The target is a DUF433 domain-containing protein from Bacteria, possibly one domain of a longer chain: MNMNPIIKHISVNPNVCFGKPCIHGTRIWVSLILDFLANGTTIQEILEEYPQLSMEDIYAVFAYGAEMSRQRYVELPFEVVA
The binder is a nanobody of 126 residues, and its starting sequence was: QVQLQESGGGLVQAGGSLRLSCAASGNIFYLLPMGWYRQAPGKERELVASIIARLYTNYADSVKGRFTISRDNAKNTVYLQMNSLKPEDTAVYYCAASDNGASLEMLTRESMYEYWGQGTQVTVSS

Predicted complex (target, then binder):
């Protein structure tokens, strides 16, 4: 799997989201997006409620989940908080 | 700084309805988790309902089918519509909000809510 989409769209910061993977530039956990999808929420509904998110962000969440399910190390960029 | 203000409490007869409102002011992040808790005299505070955006709601078993939580993003306000009220619903109702990341599991955890209103009394007479 190409890691560029994950690194581009997903980051960590101890002061944001308790240091858990978040969509870059937001306080939205990758796990929240996965939870919504698993609970039957559609991608369209997510994008309508979170207009700061893009389809590319959703693809990155899927790519992240795929890499984690392969039990591979995923090095995420540290997001610099202004 | 986030400030939460509840309103809409009062005295109502059993079987009646009330609508609670929670207006948020300050720098609360849009679409983060919000919820309603209640505390009856001599009891522990308990979750009543919680909401993330307009995508997910959760209810205590004791209020399912009678209470509805909803959100008006334009007014930065969360509502609790309480129908078919019972005397055991008598309590102080508190609005709560979180500005930390959320998961569906964490919506039920009181410790995830950093901001609390002062409460509004709901009294249901028999």
């Amino acid at each position: 799997m190409n890691m560029n989409p994950i690194i581009k769209h997903i980051s960590v910061n101890p002061n944001v989201c308790f240091g858990k993977p978040c969509i870059h530039g937001t306080r939205i956990w990758v796990s929240l997006i996965l939870d919504f999808l698993a609970n039957g929420t559609t991608i369209q509904e997510i994008l309508e409620e979170y207009p700061q998110l893009s389809m590319e962000d959703i693809y990155a969440v899927f790519a992240y989940g795929a890499e984690m399910s392969r039990q591979r190390y995923v090095e995420l960029p540290f997001e610099v908080v202004a | 700084q986030v400030q939460l203000q509840e309103s809409g409490g009062g005295l109502v007869q059993a079987g009646g309805s009330l609508r609670l409102s929670c207006a948020a002011s300050g720098n609360i992040f849009y679409l983060l988790p919000m919820g309603w808790y209640r505390q009856a005299p001599g009891k522990e505070r308990e979750l009543v309902a919680s909401i993330i955006a307009r995508l997910y709601t959760n209810y205590a078993d004791s209020v399912k089918g009678r209470f509805t939580i909803s959100r008006d993003n334009a007014k930065n306000t969360v509502y609790l519509q309480m129908n078919s009220l019972k005397p055991e619903d008598t309590a102080v109702y508190y609005c709560a909000a979180s500005d930390n990341g959320a998961s569906l599991e964490m919506l039920t955890r009181e410790s995830m809510y950093e901001y609390w209103g002062q409460g509004t009394q709901v009294t249901v007479s028999s």

Residues are numbered straight along each chain as shown, not by an antibody scheme. The structures and binding effects described here were all computed, none were measured, and any of them could be wrong.

The nanobody sat over a patch of the target made of helix and loop. The helices supplied S31, L32, D35, F36, N39, E45, I46 and E49, a mixture of greasy and acidic side chains. The loops supplied N15 to F18, R27, W29, T41 and Y50 to Q52. In the starting model, three parts of the binder met this surface. From CDR1, F29 lay against the target's R27 and L31 against its Y50. From CDR2, I52 covered L32 and F36, A53 touched E49, R54 formed a salt bridge with E49, L55 reached into a pocket lined by F36, T41, E45, E49 and Y50, and Y56 rested on N39. From CDR3, N100 met F18, while L104 contacted D35, F36 and N39. This design was the first template.

The first mutation was L55I, in CDR2. According to the prediction, the L55I variant binds the target about as well as the template, so the template was kept. L55 had touched the target's F36, T41, E45, E49 and Y50; I55 kept only F36 and E49. The binder shifted in the model, and Y56 gained hydrogen bonds to T41 while L104 lost its contact with D35. Isoleucine is as large and as greasy as leucine, which may be why the exchange cost so little.

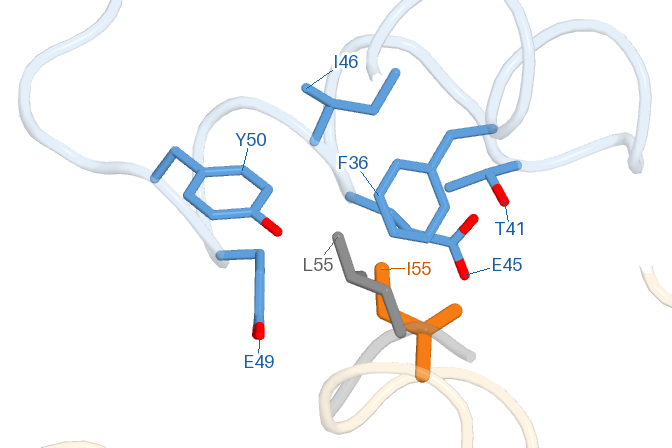
Close-up of L55I, with the old side chain in gray, the new one in orange and the target's residues, including F36, E49 and Y50, in blue. The close-ups each come from a single predicted structure, whose polar contacts are dashed; a bond that most other predictions lack is treated as absent in the text.

Next came L104F, in CDR3. When L104F was introduced into the template, predicted binding to the target improved, and this variant became the new template. L104 had rested on the target's D35, F36 and N39. F104 held all three, added L32, and its backbone formed a hydrogen bond to D35. Elsewhere in CDR3, the side chain of N100 now hydrogen-bonded to the backbone of the target's C17. The likely reason is that a larger, aromatic side chain covers more of this partly greasy helix.

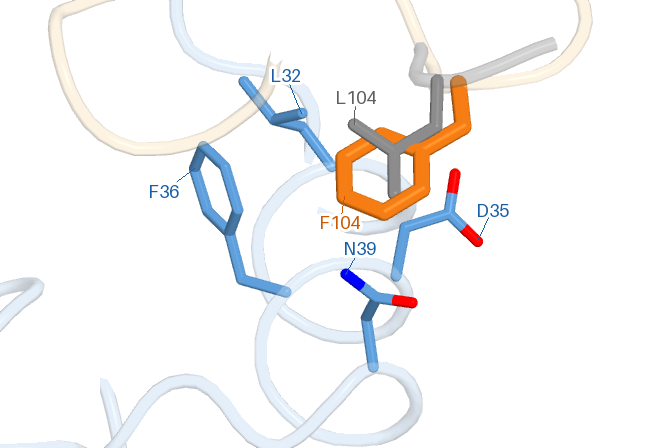
Close-up of L104F beside the target's L32, D35, F36 and N39.

R54Q altered a charged residue in CDR2. For R54Q, the model expects binding to fall, and the template stayed as it was. R54 had made a salt bridge with the target's E49, along with a hydrogen bond from its own backbone and side-chain contact. Q54 kept the backbone bond and the contact but, being neutral, could not keep the salt bridge. The hydrogen bond from N100 to C17 disappeared as well. Loss of the charge pairing probably explains at least part of the drop.

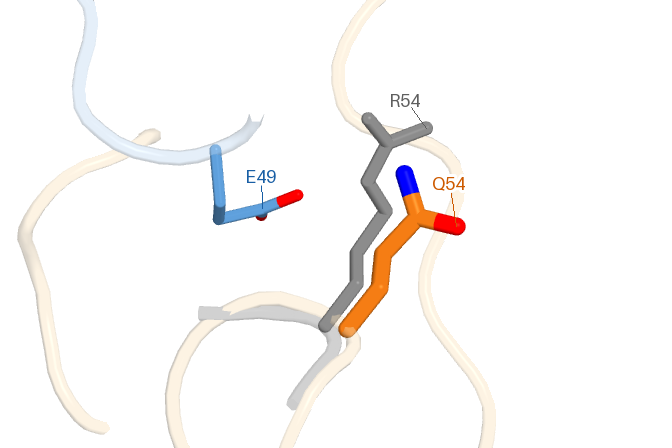
Close-up of R54Q beside the target's E49.

F29S replaced an aromatic residue of CDR1 with a small polar one. In the F29S variant, the binder's predicted hold on the target is essentially unchanged, and the template was retained. F29 had touched R27 in the starting model, but in the current template it had no lasting contact with the target, and S29 had none either. With little there to lose, a neutral result is unsurprising.

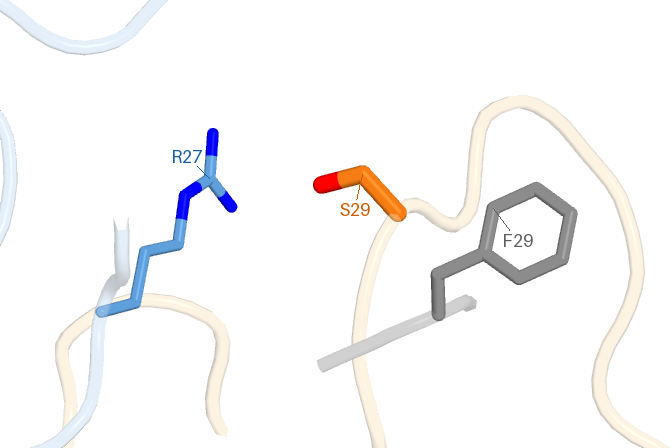
Close-up of F29S beside the target's R27.

A102P changed a small residue in CDR3, two positions before F104. Of the two, the template and the A102P variant, the better predicted binder of the target is the template, which therefore stood. A102 had only grazed the target's W29 and L32, and P102 reached neither steadily. The hydrogen bond from N100 to C17 was lost too. Proline is rigid, so it may have disturbed the path of the loop, a cost that would go beyond the slight contact A102 made itself.

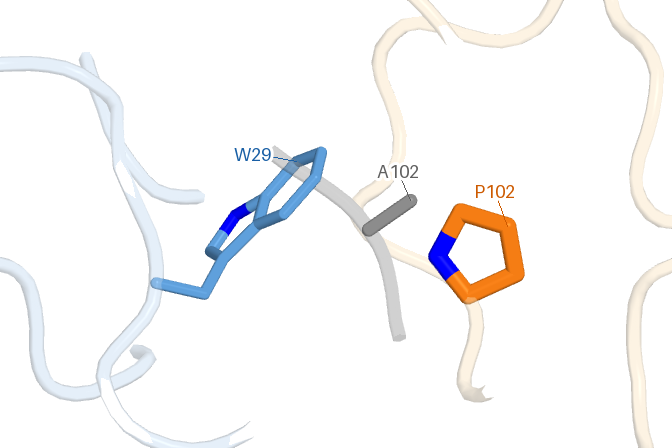
Close-up of A102P beside the target's W29.

F104I put a branched aliphatic side chain where the template had its phenylalanine. F104I in the binder is expected to lower affinity for the target, and the template was not changed. F104 had covered L32, D35, F36 and N39 and hydrogen-bonded to D35 through its backbone. I104 kept only the contact with D35. Isoleucine is greasy but smaller and not aromatic, so it seems unable to span the same stretch of helix.

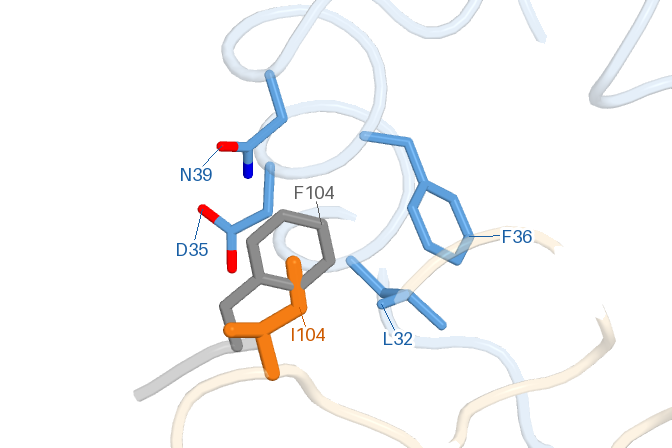
Close-up of F104I beside the target's L32, D35, F36 and N39.

A102G returned to the small CDR3 position, this time removing a methyl group. According to the prediction, the A102G variant binds the target about as well as the template, which was carried on unaltered. Both A102 and G102 brushed lightly against the target's W29 and L32, and no other contact changed. The methyl group appears to contribute little here.

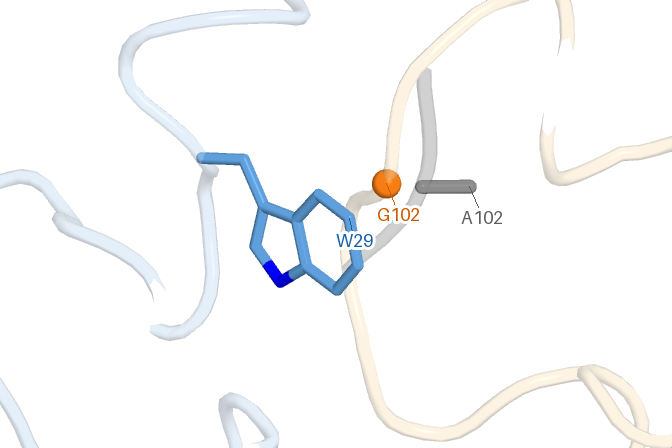
Close-up of A102G beside the target's W29.

L55V shortened the leucine of CDR2. When L55V was introduced into the template, predicted binding to the target weakened greatly, and the template remained in place. L55 was now touching the target's F36, T41, E49 and Y50. For V55 the model gave no placement reliable enough to read contacts from. Valine is greasy but smaller than either leucine or isoleucine, so it may fill this pocket too poorly, though without a trustworthy structure that is only a guess.

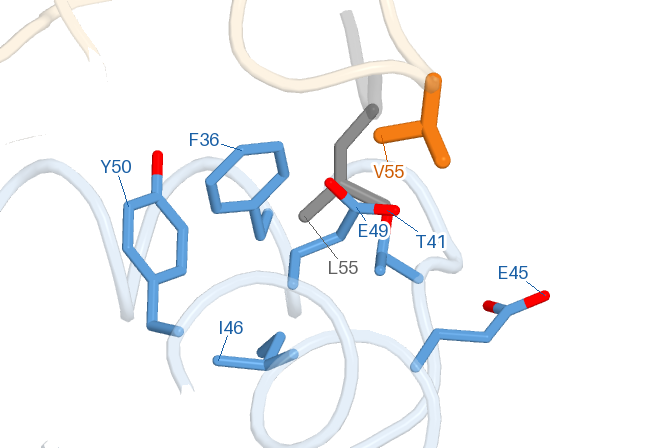
Close-up of L55V beside target residues that include F36, T41, E49 and Y50.

L55Q tested a polar side chain of similar length at the same position. For L55Q, the model expects binding to fall sharply, and the template was kept. L55 had the same four neighbors as before, and again the variant had no dependable placement on the target, so its contacts cannot be compared. A plausible reason is that glutamine's polar end is poorly suited to a spot where leucine sat against F36.

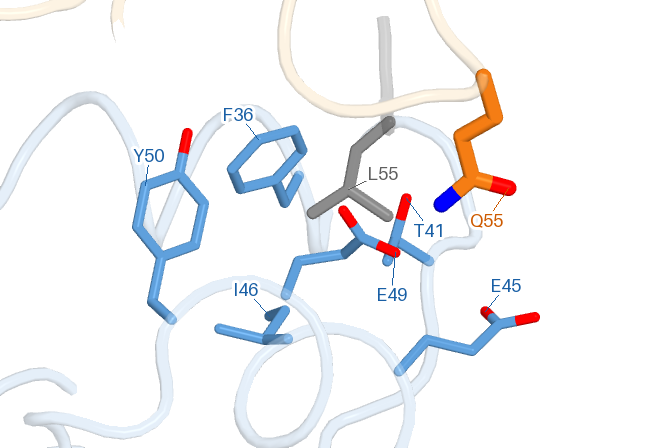
Close-up of L55Q beside target residues that include F36, T41, E49 and Y50.

S103N enlarged a polar residue in CDR3, next to F104. In the S103N variant, the binder's predicted hold on the target is much stronger, and this variant became the template, now carrying both L104F and S103N. S103 had touched only the target's W29. N103 touched W29, S31 and L32 and formed a hydrogen bond to S31. N100 also gained a hydrogen bond from its backbone to W29, and E114 came to rest on F18. Asparagine is longer than serine and still polar, which probably lets it reach S31 and bond there.

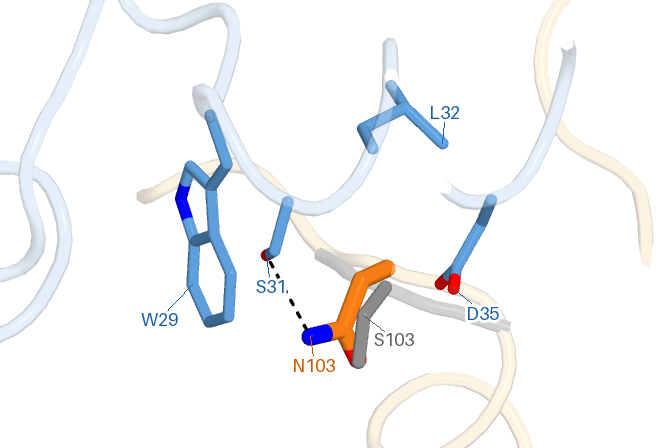
Close-up of S103N beside the target's W29, S31, L32 and D35.

N103M followed at the same position, swapping the amide for a long, greasy side chain. Of the two, the template and the N103M variant, the better predicted binder of the target is the template, by a wide margin, and it stayed. N103 had contacted W29, S31 and L32 and hydrogen-bonded to S31; M103 held only W29. Y30 also lost the target's P51, and N100 lost V16 and C17. Methionine cannot replace the side-chain hydrogen bond, which is probably part of the cost.

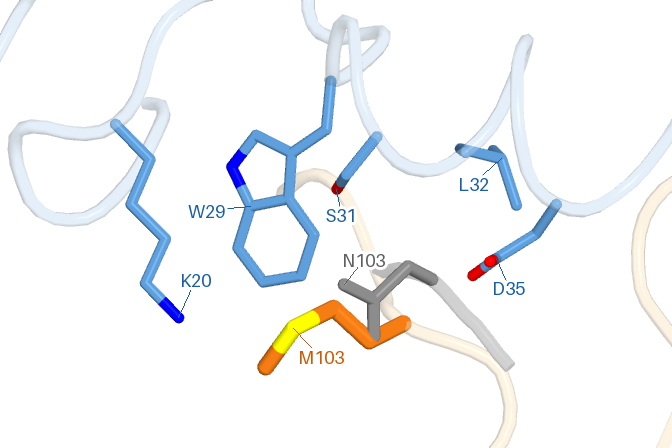
Close-up of N103M beside target residues that include W29, S31 and L32.

F104N placed a small polar residue at the aromatic CDR3 position. F104N in the binder is expected to lower affinity for the target severely, and the template was left alone. F104 had covered L32, D35, F36 and N39, with its backbone bonded to D35. With N104 the model found no arrangement it could support. Asparagine offers neither the bulk nor the greasy surface of phenylalanine, which fits the size of the loss.

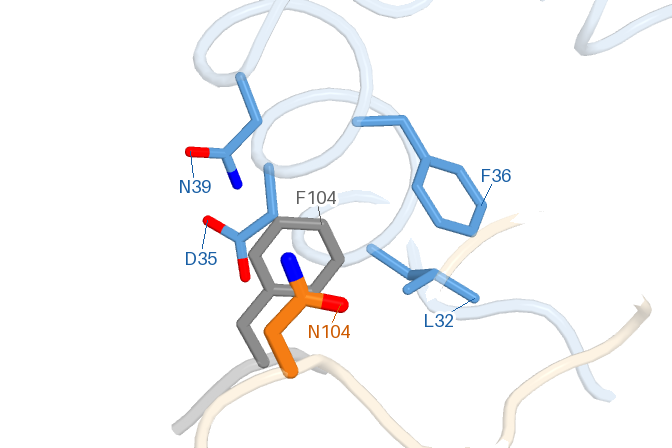
Close-up of F104N beside the target's L32, D35, F36 and N39.

N103H tried a ring-bearing polar residue in place of N103. According to the prediction, the N103H variant binds the target far worse than the template, so nothing was carried forward. N103 had its contacts with W29, S31 and L32 and its bond to S31. H103 merely skimmed K20, S31 and D35. CDR1 moved too: F29 lost R27, Y30 lost P51 and L31 lost E49, while I28 picked up R27 and L31 picked up I28. Histidine is polar but bulkier than asparagine, and it may not fit the same space.

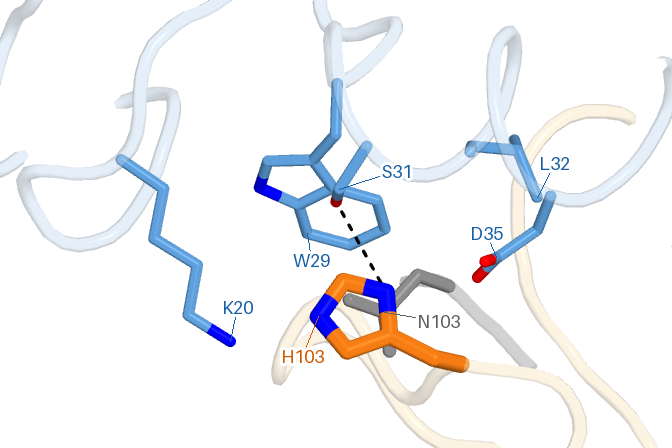
Close-up of N103H beside target residues that include K20, S31 and D35.

Y56N cut back the tyrosine that follows L55 in CDR2. When Y56N was introduced into the template, predicted binding to the target weakened greatly, and the template stood. Y56 had made only light contact with the target's F36 and N39, and N56 kept just a trace of F36. Larger changes came elsewhere: Y30 left P51 for T26 and R27, and N100 lost V16 and its backbone hydrogen bond to W29. The small direct loss does not account for so large an effect; the tyrosine's bulk may help hold the wider interface in place.

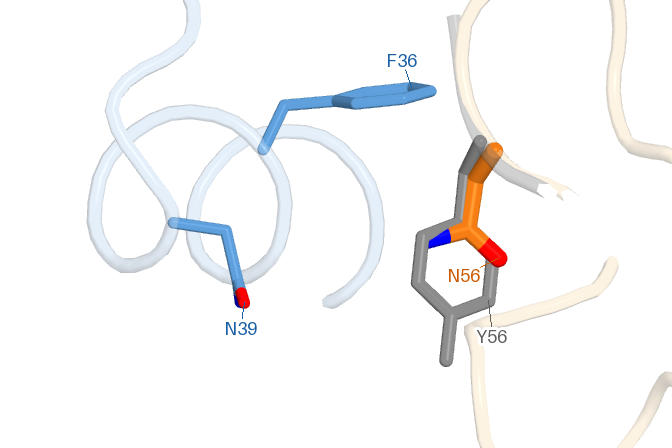
Close-up of Y56N beside the target's F36 and N39.

N100D exchanged an amide for an acid in CDR3. For N100D, the model expects binding to fall, and the template was kept. N100 had touched V16, C17 and F18, its side chain bonding to the backbone of C17 and its own backbone to W29. D100 kept F18 and the bond to W29 and gained a salt bridge with R27, but lost V16, C17 and the bond to C17. E114 also came away from F18. The new charge pairing apparently did not repay what the amide had provided.

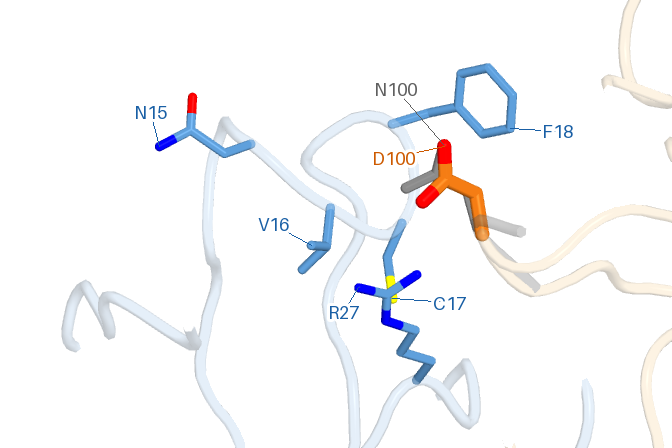
Close-up of N100D beside target residues that include V16, C17, F18 and R27.

E105L turned an acidic CDR3 residue, next to F104, into a greasy one. In the E105L variant, the binder's predicted hold on the target is far weaker, and the template was unchanged. E105 had only just reached the target's D35, and L105 did the same. The losses lay elsewhere, in the backbone hydrogen bond from N100 to W29 and the contact between E114 and F18. Nothing at position 105 itself explains a drop of this size.

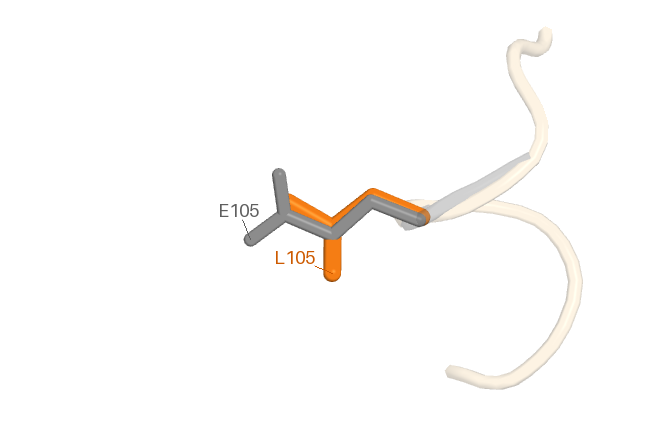
Close-up of E105L, where no target residue is close enough to be drawn.

Y56P put proline at the CDR2 tyrosine. Of the two, the template and the Y56P variant, the better predicted binder of the target is again the template, by a large margin, and it was retained. Y56 had its light touch on F36 and N39, while the model offered no reliable position for the variant. Proline lacks the tyrosine's size and aromatic ring and also stiffens the backbone. Either could matter, and the result does not separate them.

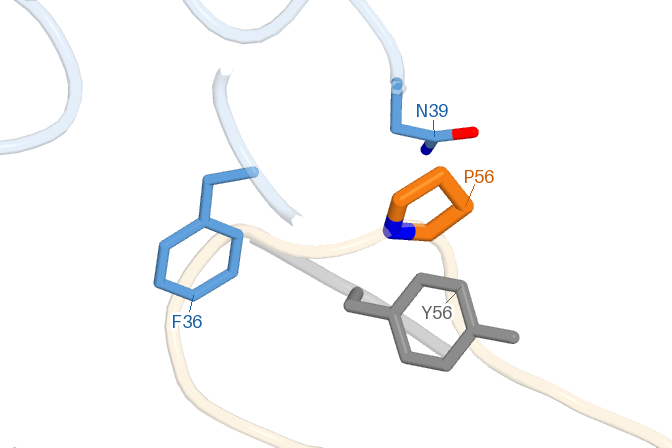
Close-up of Y56P, with the variant laid onto the earlier design's pose, beside the target's F36 and N39.

N100S shortened the CDR3 asparagine. N100S in the binder is expected to lower affinity for the target, and the template was not replaced. S100 kept the contact with F18 but lost V16, C17 and both hydrogen bonds, the one to C17 and the one to W29. Y30 moved from P51 to R27, and E114 lost F18. Serine is polar but shorter, so it probably cannot reach what asparagine did.

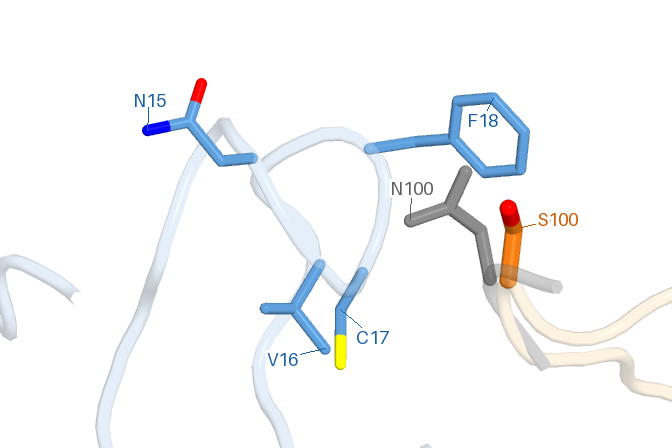
Close-up of N100S beside the target's N15, V16, C17 and F18.

L55R brought a long, positively charged side chain to the CDR2 pocket. According to the prediction, the L55R variant binds the target far worse than the template, which was therefore kept. L55 had touched F36, T41 and E49. R55 lost all three and turned to E45, forming a salt bridge there. That one charged pairing seems not to have made up for the leucine's greasy contact with F36.

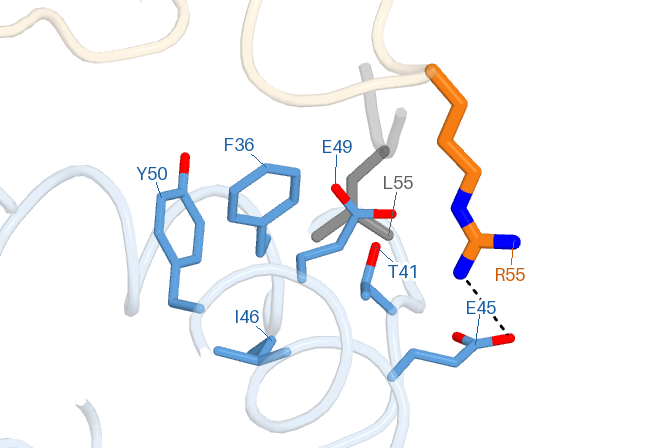
Close-up of L55R beside target residues that include F36, T41, E45 and E49.

The best design overall was the template that carried L104F and S103N, predicted to bind far better than the starting nanobody: QVQLQESGGGLVQAGGSLRLSCAASGNIFYLLPMGWYRQAPGKERELVASIIARLYTNYADSVKGRFTISRDNAKNTVYLQMNSLKPEDTAVYYCAASDNGANFEMLTRESMYEYWGQGTQVTVSS

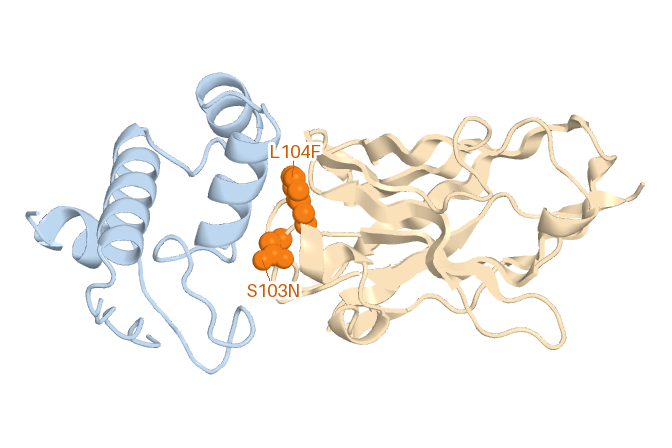
The whole final complex, with the target in pale blue, the binder in pale orange and the side chains that differ from the start shown as orange spheres.

Taken together, the predictions favor a binder that sets greasy side chains against the target's L32 and F36 and places polar or charged groups where the surface can answer them. Position 104 wants a large aromatic: phenylalanine was favored over leucine and isoleucine, and asparagine fared very badly. Position 55 wants a greasy side chain of leucine's size. Isoleucine was tolerated, though only in the starting design, while valine, glutamine and arginine were all heavily penalized.

Position 103 favors asparagine, which touches W29, S31 and L32 and bonds to S31. Serine appears too short, and neither methionine nor histidine kept that bond. Position 100 also favors asparagine, whose side chain bonds to the backbone of C17; aspartate and serine both lost that bond. Position 54 favors a positive charge opposite E49, although only glutamine was tried against it.

Tyrosine at position 56 and glutamate at 105 are best left alone, even though their direct contacts are too slight to show why. At 102, alanine and glycine did equally well, but proline is best avoided. Position 29 looked permissive, with the caution that F29S was tested before S103N was in place, and F29 touches R27 in the final model. The broader lesson is that a new salt bridge is a poor trade here for a well-fitted contact: both N100D and L55R gained one and were still predicted to bind less well.